Designing an antibody against a Bacteroides heparinolyticus glycosyltransferase

This site on a glycosyltransferase from Bacteroides heparinolyticus mixes acidic and basic side chains, exposed loop backbone and small nonpolar patches. A binder must replace the water around polar groups with well-placed partners while fitting against helix, strand and loop. The binder here is an antibody Fv.

Target sequence, possibly one domain of the enzyme: MKMKIAYCIPALYYPSGMERVLTMKANYLARQGHEIHIIITDGGDKKPYFPLDESVKVHQLNIDFEEPYKHFLLCRLWLYRQRMYKLKERLSVCLSHIQPDITISLLRRDINIIDRMKDGSIKIGEIHFDRLHYRYFNARWLPSVLNSYIQRRWMGNLVRELRKLSKFVVLTYEDLAYWTELDNVMVIPNPASFFP

Starting antibody: VH: QVQLVQSGAEVKKPGASVKVSCKASGYTFTDHRIHWVRQAPGQRLEWMGWINPNIGNTKYSQKFQGRVTITRDTSASTAYMELSSLRSEDTAVYYCAGYRYDGRTGELRDYWGQGTLVTVSS VL: DIQMTQSPSTLSASVGDRVTITCRASQSALKYLAWYQQKPGKAPKLLIYDASKLQSGVPSRFSGSGSGTEFTLTISSLQPDDFATYYCQQLVRQPWTFGQGTKVEIK

In silico complex, binder last:
Amino acid sequence: MKMKIAYCIPALYYPSGMERVLTMKANYLARQGHEIHIIITDGGDKKPYFPLDESVKVHQLNIDFEEPYKHFLLCRLWLYRQRMYKLKERLSVCLSHIQPDITISLLRRDINIIDRMKDGSIKIGEIHFDRLHYRYFNARWLPSVLNSYIQRRWMGNLVRELRKLSKFVVLTYEDLAYWTELDNVMVIPNPASFFP
Amino acid sequence: QVQLVQSGAEVKKPGASVKVSCKASGYTFTDHRIHWVRQAPGQRLEWMGWINPNIGNTKYSQKFQGRVTITRDTSASTAYMELSSLRSEDTAVYYCAGYRYDGRTGELRDYWGQGTLVTVSS
Amino acid sequence: DIQMTQSPSTLSASVGDRVTITCRASQSALKYLAWYQQKPGKAPKLLIYDASKLQSGVPSRFSGSGSGTEFTLTISSLQPDDFATYYCQQLVRQPWTFGQGTKVEIK
Repeated sequence: MKMKIAYCIPALYYPSGMERVLTMKANYLARQGHEIHIIITDGGDKKPYFPLDESVKVHQLNIDFEEPYKHFLLCRLWLYRQRMYKLKERLSVCLSHIQPDITISLLRRDINIIDRMKDGSIKIGEIHFDRLHYRYFNARWLPSVLNSYIQRRWMGNLVRELRKLSKFVVLTYEDLAYWTELDNVMVIPNPASFFP
Repeated sequence: QVQLVQSGAEVKKPGASVKVSCKASGYTFTDHRIHWVRQAPGQRLEWMGWINPNIGNTKYSQKFQGRVTITRDTSASTAYMELSSLRSEDTAVYYCAGYRYDGRTGELRDYWGQGTLVTVSS
Repeated sequence: DIQMTQSPSTLSASVGDRVTITCRASQSALKYLAWYQQKPGKAPKLLIYDASKLQSGVPSRFSGSGSGTEFTLTISSLQPDDFATYYCQQLVRQPWTFGQGTKVEIK
């Protein structure tokens, strides 16, 4: 059965594990006859670092979350809020045009709004790193108690958003043990683990 | 020449169920959502739910949750809407509708069935 | 639920008149608003989506504007084919609710 699948990732020009895993998975699924879309927010016209199958369609929303870091704190918060509003609008339009069967968040900024998209796709979260390395917060200028409080709040917000999704995909059965507060978790091994 | 053709008018008693069909032609049935919308005489349009015919998932308006079931048969290019526990206030014209988005041009077109009058009376 | 209120409920106009129909949402719909035209005994027809985008094949005398809680449909020069009932629909939050309609009649 042919599926239409949309992935959300900030950019494709970095040589990181997340971009590599997504690219390998997208190419594999495309070669199996699925229609694959990748939706990015940053990086302008920069080319994907890892080669994509020609049938994979890339959609650049041009949000540019990197620009606000050049400003003082209050301005950065305001610009970030504007960027999130723009993301909500442009992602909604993009998904409505694609009309995918499934939309997959890789747990970046889109995770906070993806459940509110009205395109009618099944919403899935997928993590490419273990929980211990995701949403880590430690500001050296803050007390450890405050750092721990902020860390717990940030992770709690993520868990709340993940509960709203149809499924949350992890890479290994060991990873499954880190997410005991969720009842919608499943294990799907990374295809790269078959090609050492 | 996209076309949605609905089944004929029905008369039902309170407490019964009705199942309205919507046969699609002129496009690939699994590519687009099918929506169900009803209109009681002299009243506003009311969205009931939709189905993605490719994978069969649905969304329903909370008002109809528990009473409405939307299904499809991909081999017949047909969607179905079943409404149970009928009341007199369910008397309405029931429409199926869809739309197609052309990603190249950005154009959107809607297409509607002719409507199916369902009358609920003692 | 987001309640949609149209005004006026009925409007009498002559061919050539400029017609404006207003739709108010009880909560922000952002830009996710559609306008439909419906003639007696017929299914509705989409005119405008995303508040201001004209569906292909709809005459250019139709236009839409607004965002948030207030939206308008404008017919710049009313034609005989435009006598119908018009509905707005918000698409931001399920259930996707419609306005009560505005009937445009011959004066």

All structures and outcomes are model predictions, untested by experiment. Numbering runs sequentially along each chain. Antibody residues are marked VH or VL, and unmarked residues belong to the target. Each round is compared with the baseline, the best design so far.

1. What does VH N52M do? This CDR-H2 asparagine hydrogen bonds to D101 in a target loop. Result: The variant is less likely to bind, by the model, and is dropped. It has no reliable pose. Methionine's side chain cannot donate a hydrogen bond, which probably costs the carboxylate a partner.

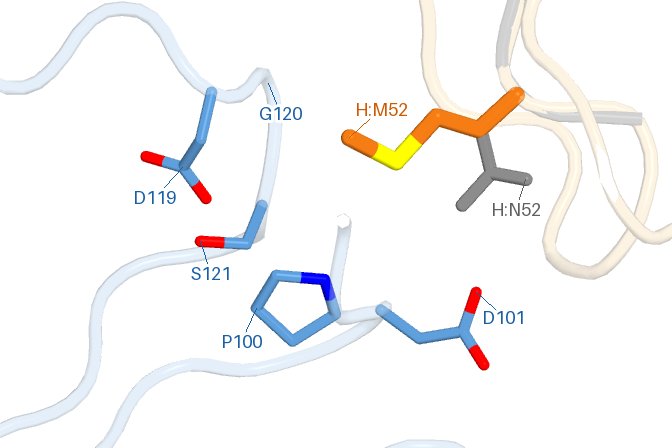
VH N52M near target P100, D101 and G120, with the old side chain gray, the new one orange and target residues blue. The close-ups each come from a single predicted structure, whose polar contacts are dashed; the description keeps to bonds found in a majority of the models.

2. How does VH N54H fare? This CDR-H2 asparagine hydrogen bonds to the K2 backbone and to D101, against which it also packs. Result: Predicted affinity falls sharply, with no dependable pose, and the baseline stands. Histidine can form hydrogen bonds, but its larger ring may be unable to reach both partners as the compact amide does.

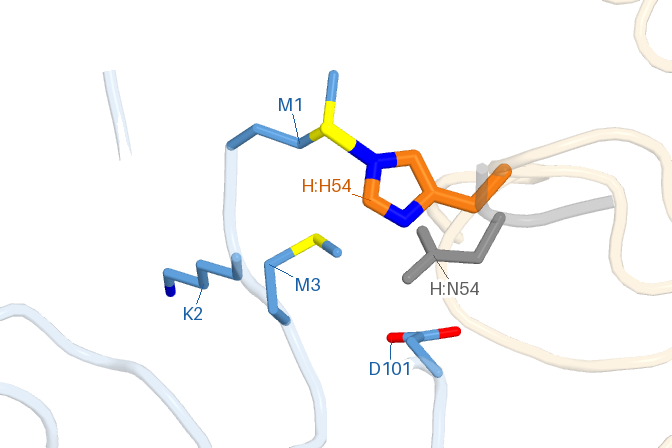
VH N54H beside target M1, K2, M3 and D101.

3. What happens with VH G106D/VL R93Y? The CDR-H3 glycine has no consistent target contact, and the CDR-L3 arginine only grazes K118. Result: The pair comes out ahead in the prediction and becomes the baseline. VH D106 brushes H97, while VL Y93 finds no lasting partner. Removing a positive charge near K118 might help, but these sparse contacts explain little, and neither change can be credited alone.

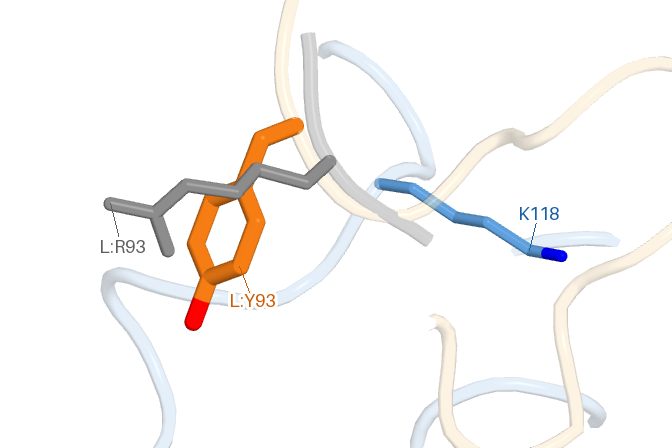
VL R93Y near target K118.

4. What is the effect of VH N54Y/VL D50W? The asparagine bridges K2 and D101, whereas the CDR-L2 aspartate makes no regular contact. Result: The modelled interaction gets much weaker, and both changes are discarded. The model cannot place the antibody with confidence. Losing the bridge is a plausible cause, given round 2, though the tryptophan may contribute.

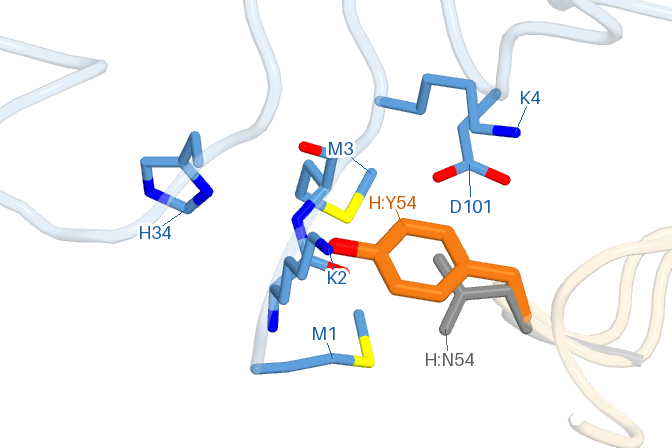
VH N54Y among target M1, K2, K4 and D101.

5. How about VH H32N/R33L in CDR-H1? The histidine, initially bonded to Q99, has no stable contact in this baseline. The arginine hydrogen bonds to the backbone of P100 and D119. Result: The pair is predicted to be deleterious and is set aside. VH N32 skims Q99, and VH L33 bonds to it through its own backbone. Leucine cannot replace arginine's side-chain hydrogen bonds, a likely cost, although the two changes are not separated.

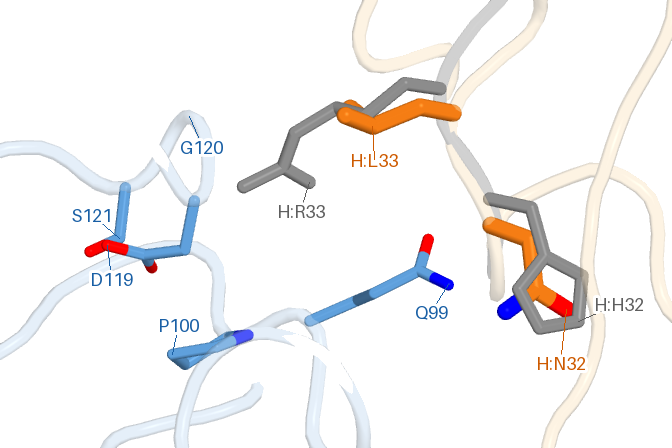
VH H32N/R33L near target Q99, P100 and D119.

6. What follows from VH D106V? The aspartate from round 3 touches H97 only lightly. Result: Valine comes out behind in the prediction, so aspartate stays. The new residue has no persistent contact. So faint a lost contact hardly explains the outcome; aspartate's charge or its effect on loop shape may matter.

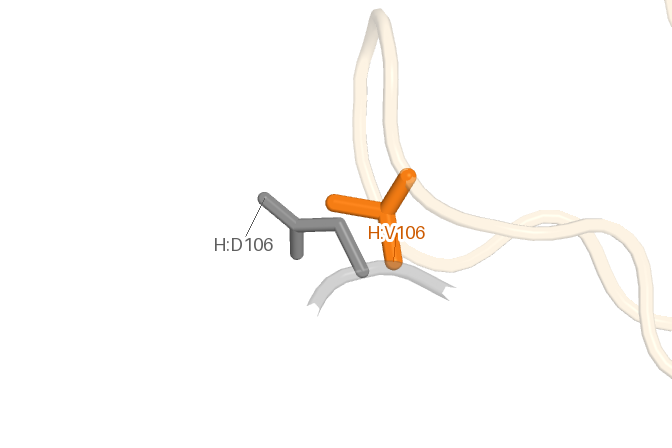
VH D106V, with no target residue close enough to draw.

7. What does VH R33T do? The arginine reaches the backbone of two target loops, at P100 and D119. Result: This variant is far less likely to bind, by the model, and is not kept. No trustworthy pose emerges. Threonine is polar but probably too short to span the gap, and it lacks arginine's several donors for backbone carbonyls.

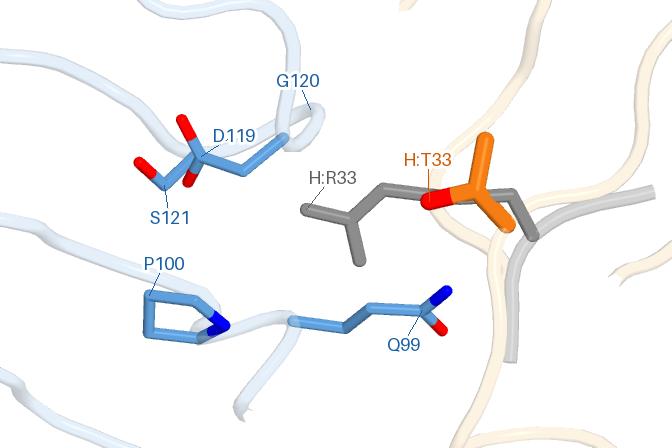
VH R33T facing target P100, D119 and G120.

8. How does VH R33G/Y101M fare? The arginine bonds to P100 and D119, and the CDR-H3 tyrosine packs against H97 on a target helix. Result: Predicted affinity drops steeply, the pose is uncertain, and the baseline holds. Losing the arginine could be enough, as round 7 suggests, so the cost of losing the aromatic ring is unknown.

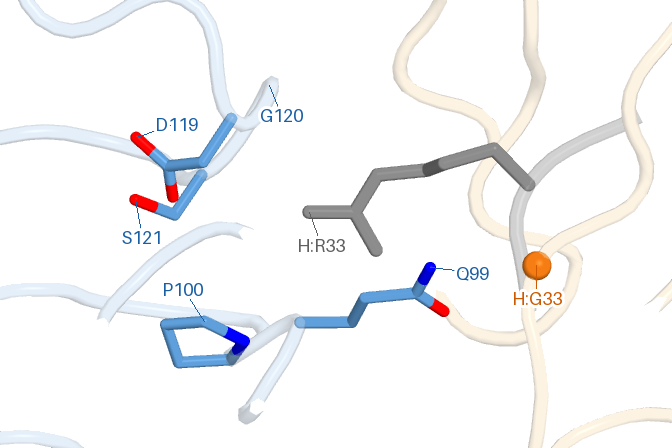
VH R33G near target Q99, P100 and D119.

9. What about VH N54F? The amide again starts out linking the K2 backbone to D101. Result: The change is predicted to be strongly deleterious and is rejected. The model finds no convincing pose. Every ring tried here, polar or not, fares badly, which suggests that the spot calls for both small size and precise hydrogen bonding.

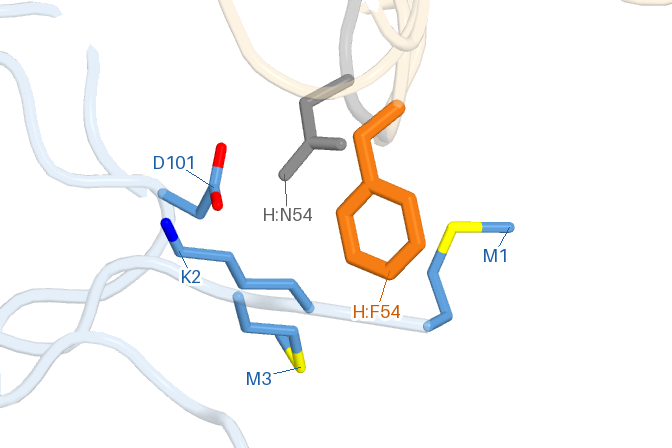
VH N54F beside target K2, M3 and D101.

10. What is the effect of VH H32Y? The histidine sits next to VH R33 without a steady target contact of its own. Result: The modelled interaction gets stronger, and this becomes the baseline. Tyrosine packs against Q99. Backbone hydrogen bonds also appear from VH D31 to K4 and from VH R33 to Q99, and VL Y93 now rests on E89. The larger ring may seat CDR-H1 more snugly.

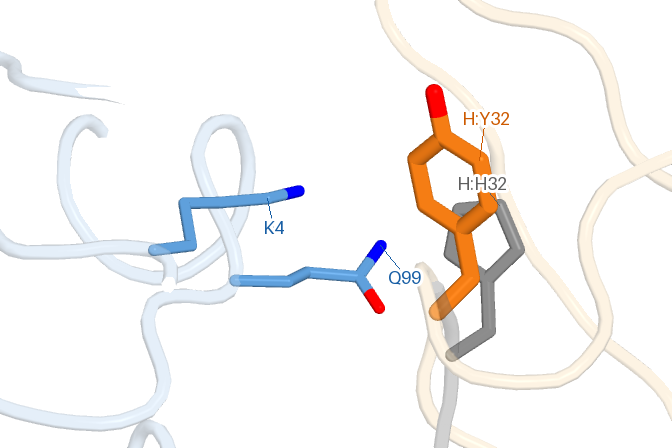
VH H32Y near target K4 and Q99.

11. What happens with VL S28N/L30N in CDR-L1? The serine grazes Y85 and E89, and the leucine packs against E89 on the helix. Result: The pair is predicted to be neutral and is not carried forward. VL N28 has no regular contact, and VL N30 just reaches V93. The pose shifts: VH R100 forms a salt bridge with E35 but nears the like-charged K4, and the VH Y101 backbone bonds to K4. The bonds from VH D31 to K4 and VH R33 to Q99 disappear, so gains and losses may cancel.

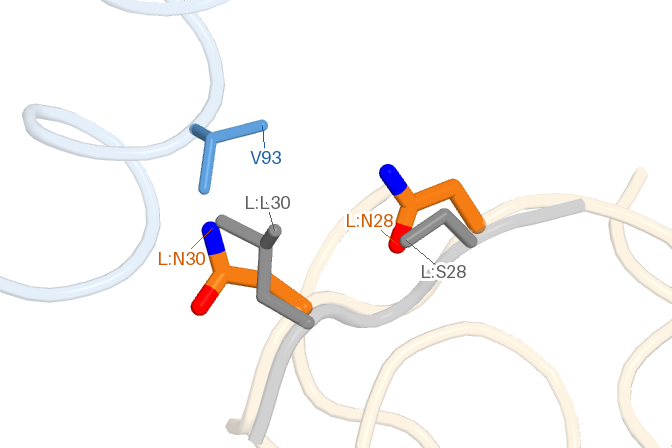
VL S28N/L30N with target V93.

12. Does VH R109Y make a difference? This CDR-H3 arginine has no consistent contact with the target. Result: Predicted affinity stays about level, and the baseline is unchanged. Tyrosine finds no partner either, probably because the position lies outside the interface. Elsewhere VL Y32 gains contacts with E89, while CDR-L3 loses some with E89, S92 and K118.

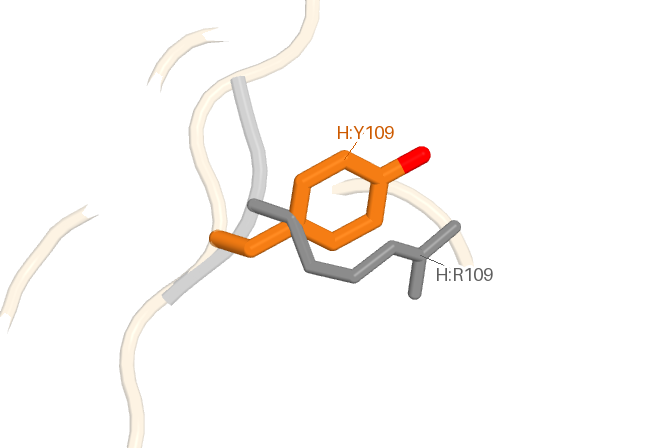
VH R109Y, with no target residue within drawing range.

13. How does VL L30Y fare? The leucine lies against E89 but cannot hydrogen bond to its carboxylate. Result: Predicted affinity rises, making this the new baseline. Tyrosine hydrogen bonds to E89 and packs on V93, suiting both the polar and nonpolar parts of the helix. The pose shifts with the same trade as in round 11, including the salt bridge from VH R100 to E35. Since that round was neutral, the tyrosine's own contacts are the likelier source of the gain.

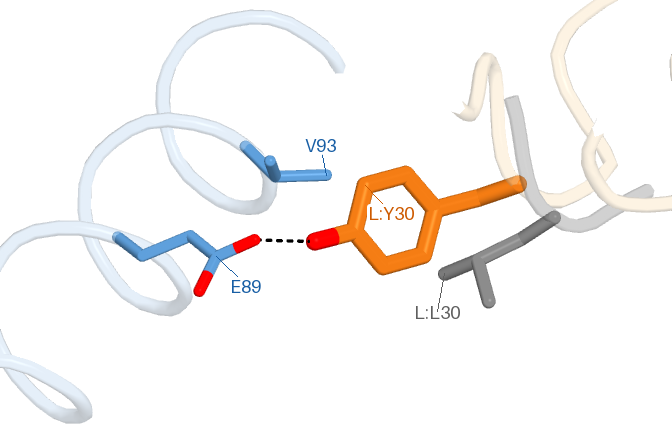
VL L30Y beside target E89 and V93.

14. What does VH R100Y do? This CDR-H3 arginine now pairs with E35 on a target strand, while lying close to the positive K4. Result: The modelled interaction gets weaker, so arginine remains. Tyrosine makes no lasting contact, and the pose moves. VH R33 regains its bonds to Q99, but VH Y101 loses K4 and H37. The salt bridge seems to be worth more than relief from the nearby like charge.

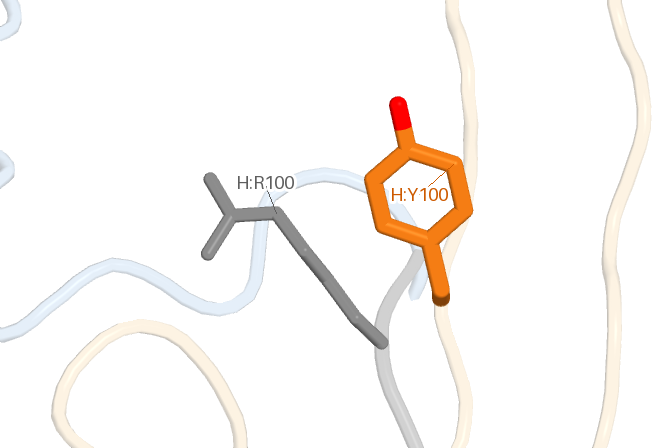
VH R100Y, with no target residue near enough to show.

15. What follows from VH R100Y/VL W96Y? The arginine pairs with E35, and the CDR-L3 tryptophan brushes Q99. Result: The combination comes out behind in the prediction and is dropped. VL Y96 hydrogen bonds to the K118 backbone, but VH Y100 again lacks a partner, and the shifted pose costs VH Y101 its hold on K4 and H37. The new bond apparently cannot offset the arginine's loss; VL W96Y alone is untested.

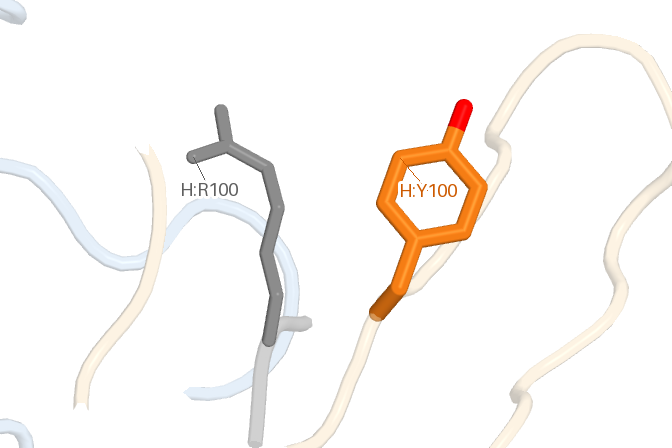
VH R100Y, shown without target residues because none lies close enough.

The best design is the round 13 baseline, carrying VH H32Y/G106D and VL L30Y/R93Y. By the model it is far more likely to bind than the starting antibody, though confidence in its interface is moderate.

Final antibody: VH: QVQLVQSGAEVKKPGASVKVSCKASGYTFTDYRIHWVRQAPGQRLEWMGWINPNIGNTKYSQKFQGRVTITRDTSASTAYMELSSLRSEDTAVYYCAGYRYDGRTDELRDYWGQGTLVTVSS VL: DIQMTQSPSTLSASVGDRVTITCRASQSAYKYLAWYQQKPGKAPKLLIYDASKLQSGVPSRFSGSGSGTEFTLTISSLQPDDFATYYCQQLVYQPWTFGQGTKVEIK

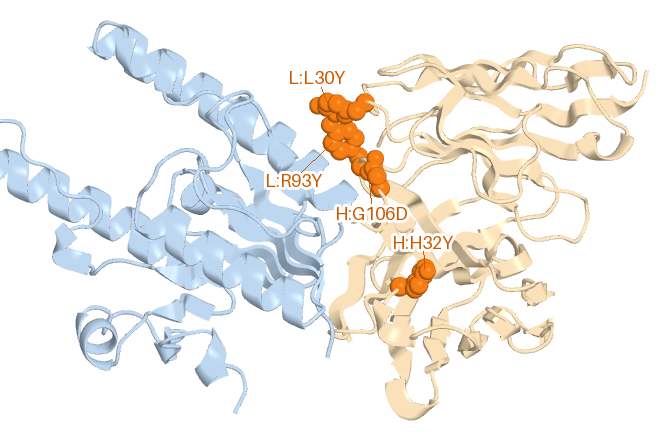
The final complex, with the target pale blue, the antibody pale orange and changed side chains as orange spheres.

The predictions favor keeping a polar core: small amides at VH N52 and N54 for D101 and the K2 backbone, and a long hydrogen-bond donor at VH R33 for the P100 and D119 backbone. Beside it, VH W50 and I55 cover G120 and I122, though neither is varied. In CDR-H3, the model prefers a positive charge at VH R100 facing E35, and aspartate over valine at VH 106, while VH Y101 packs on H37 and H97.

Around this core, tyrosine is favored where it can reach the target. VL Y30 serves both E89 and V93, and VH Y32 packs on Q99 when introduced, although that contact does not persist in the final pose. The predictions argue against rings at VH 54, methionine at VH 52, shorter side chains at VH 33 and giving up the E35 salt bridge.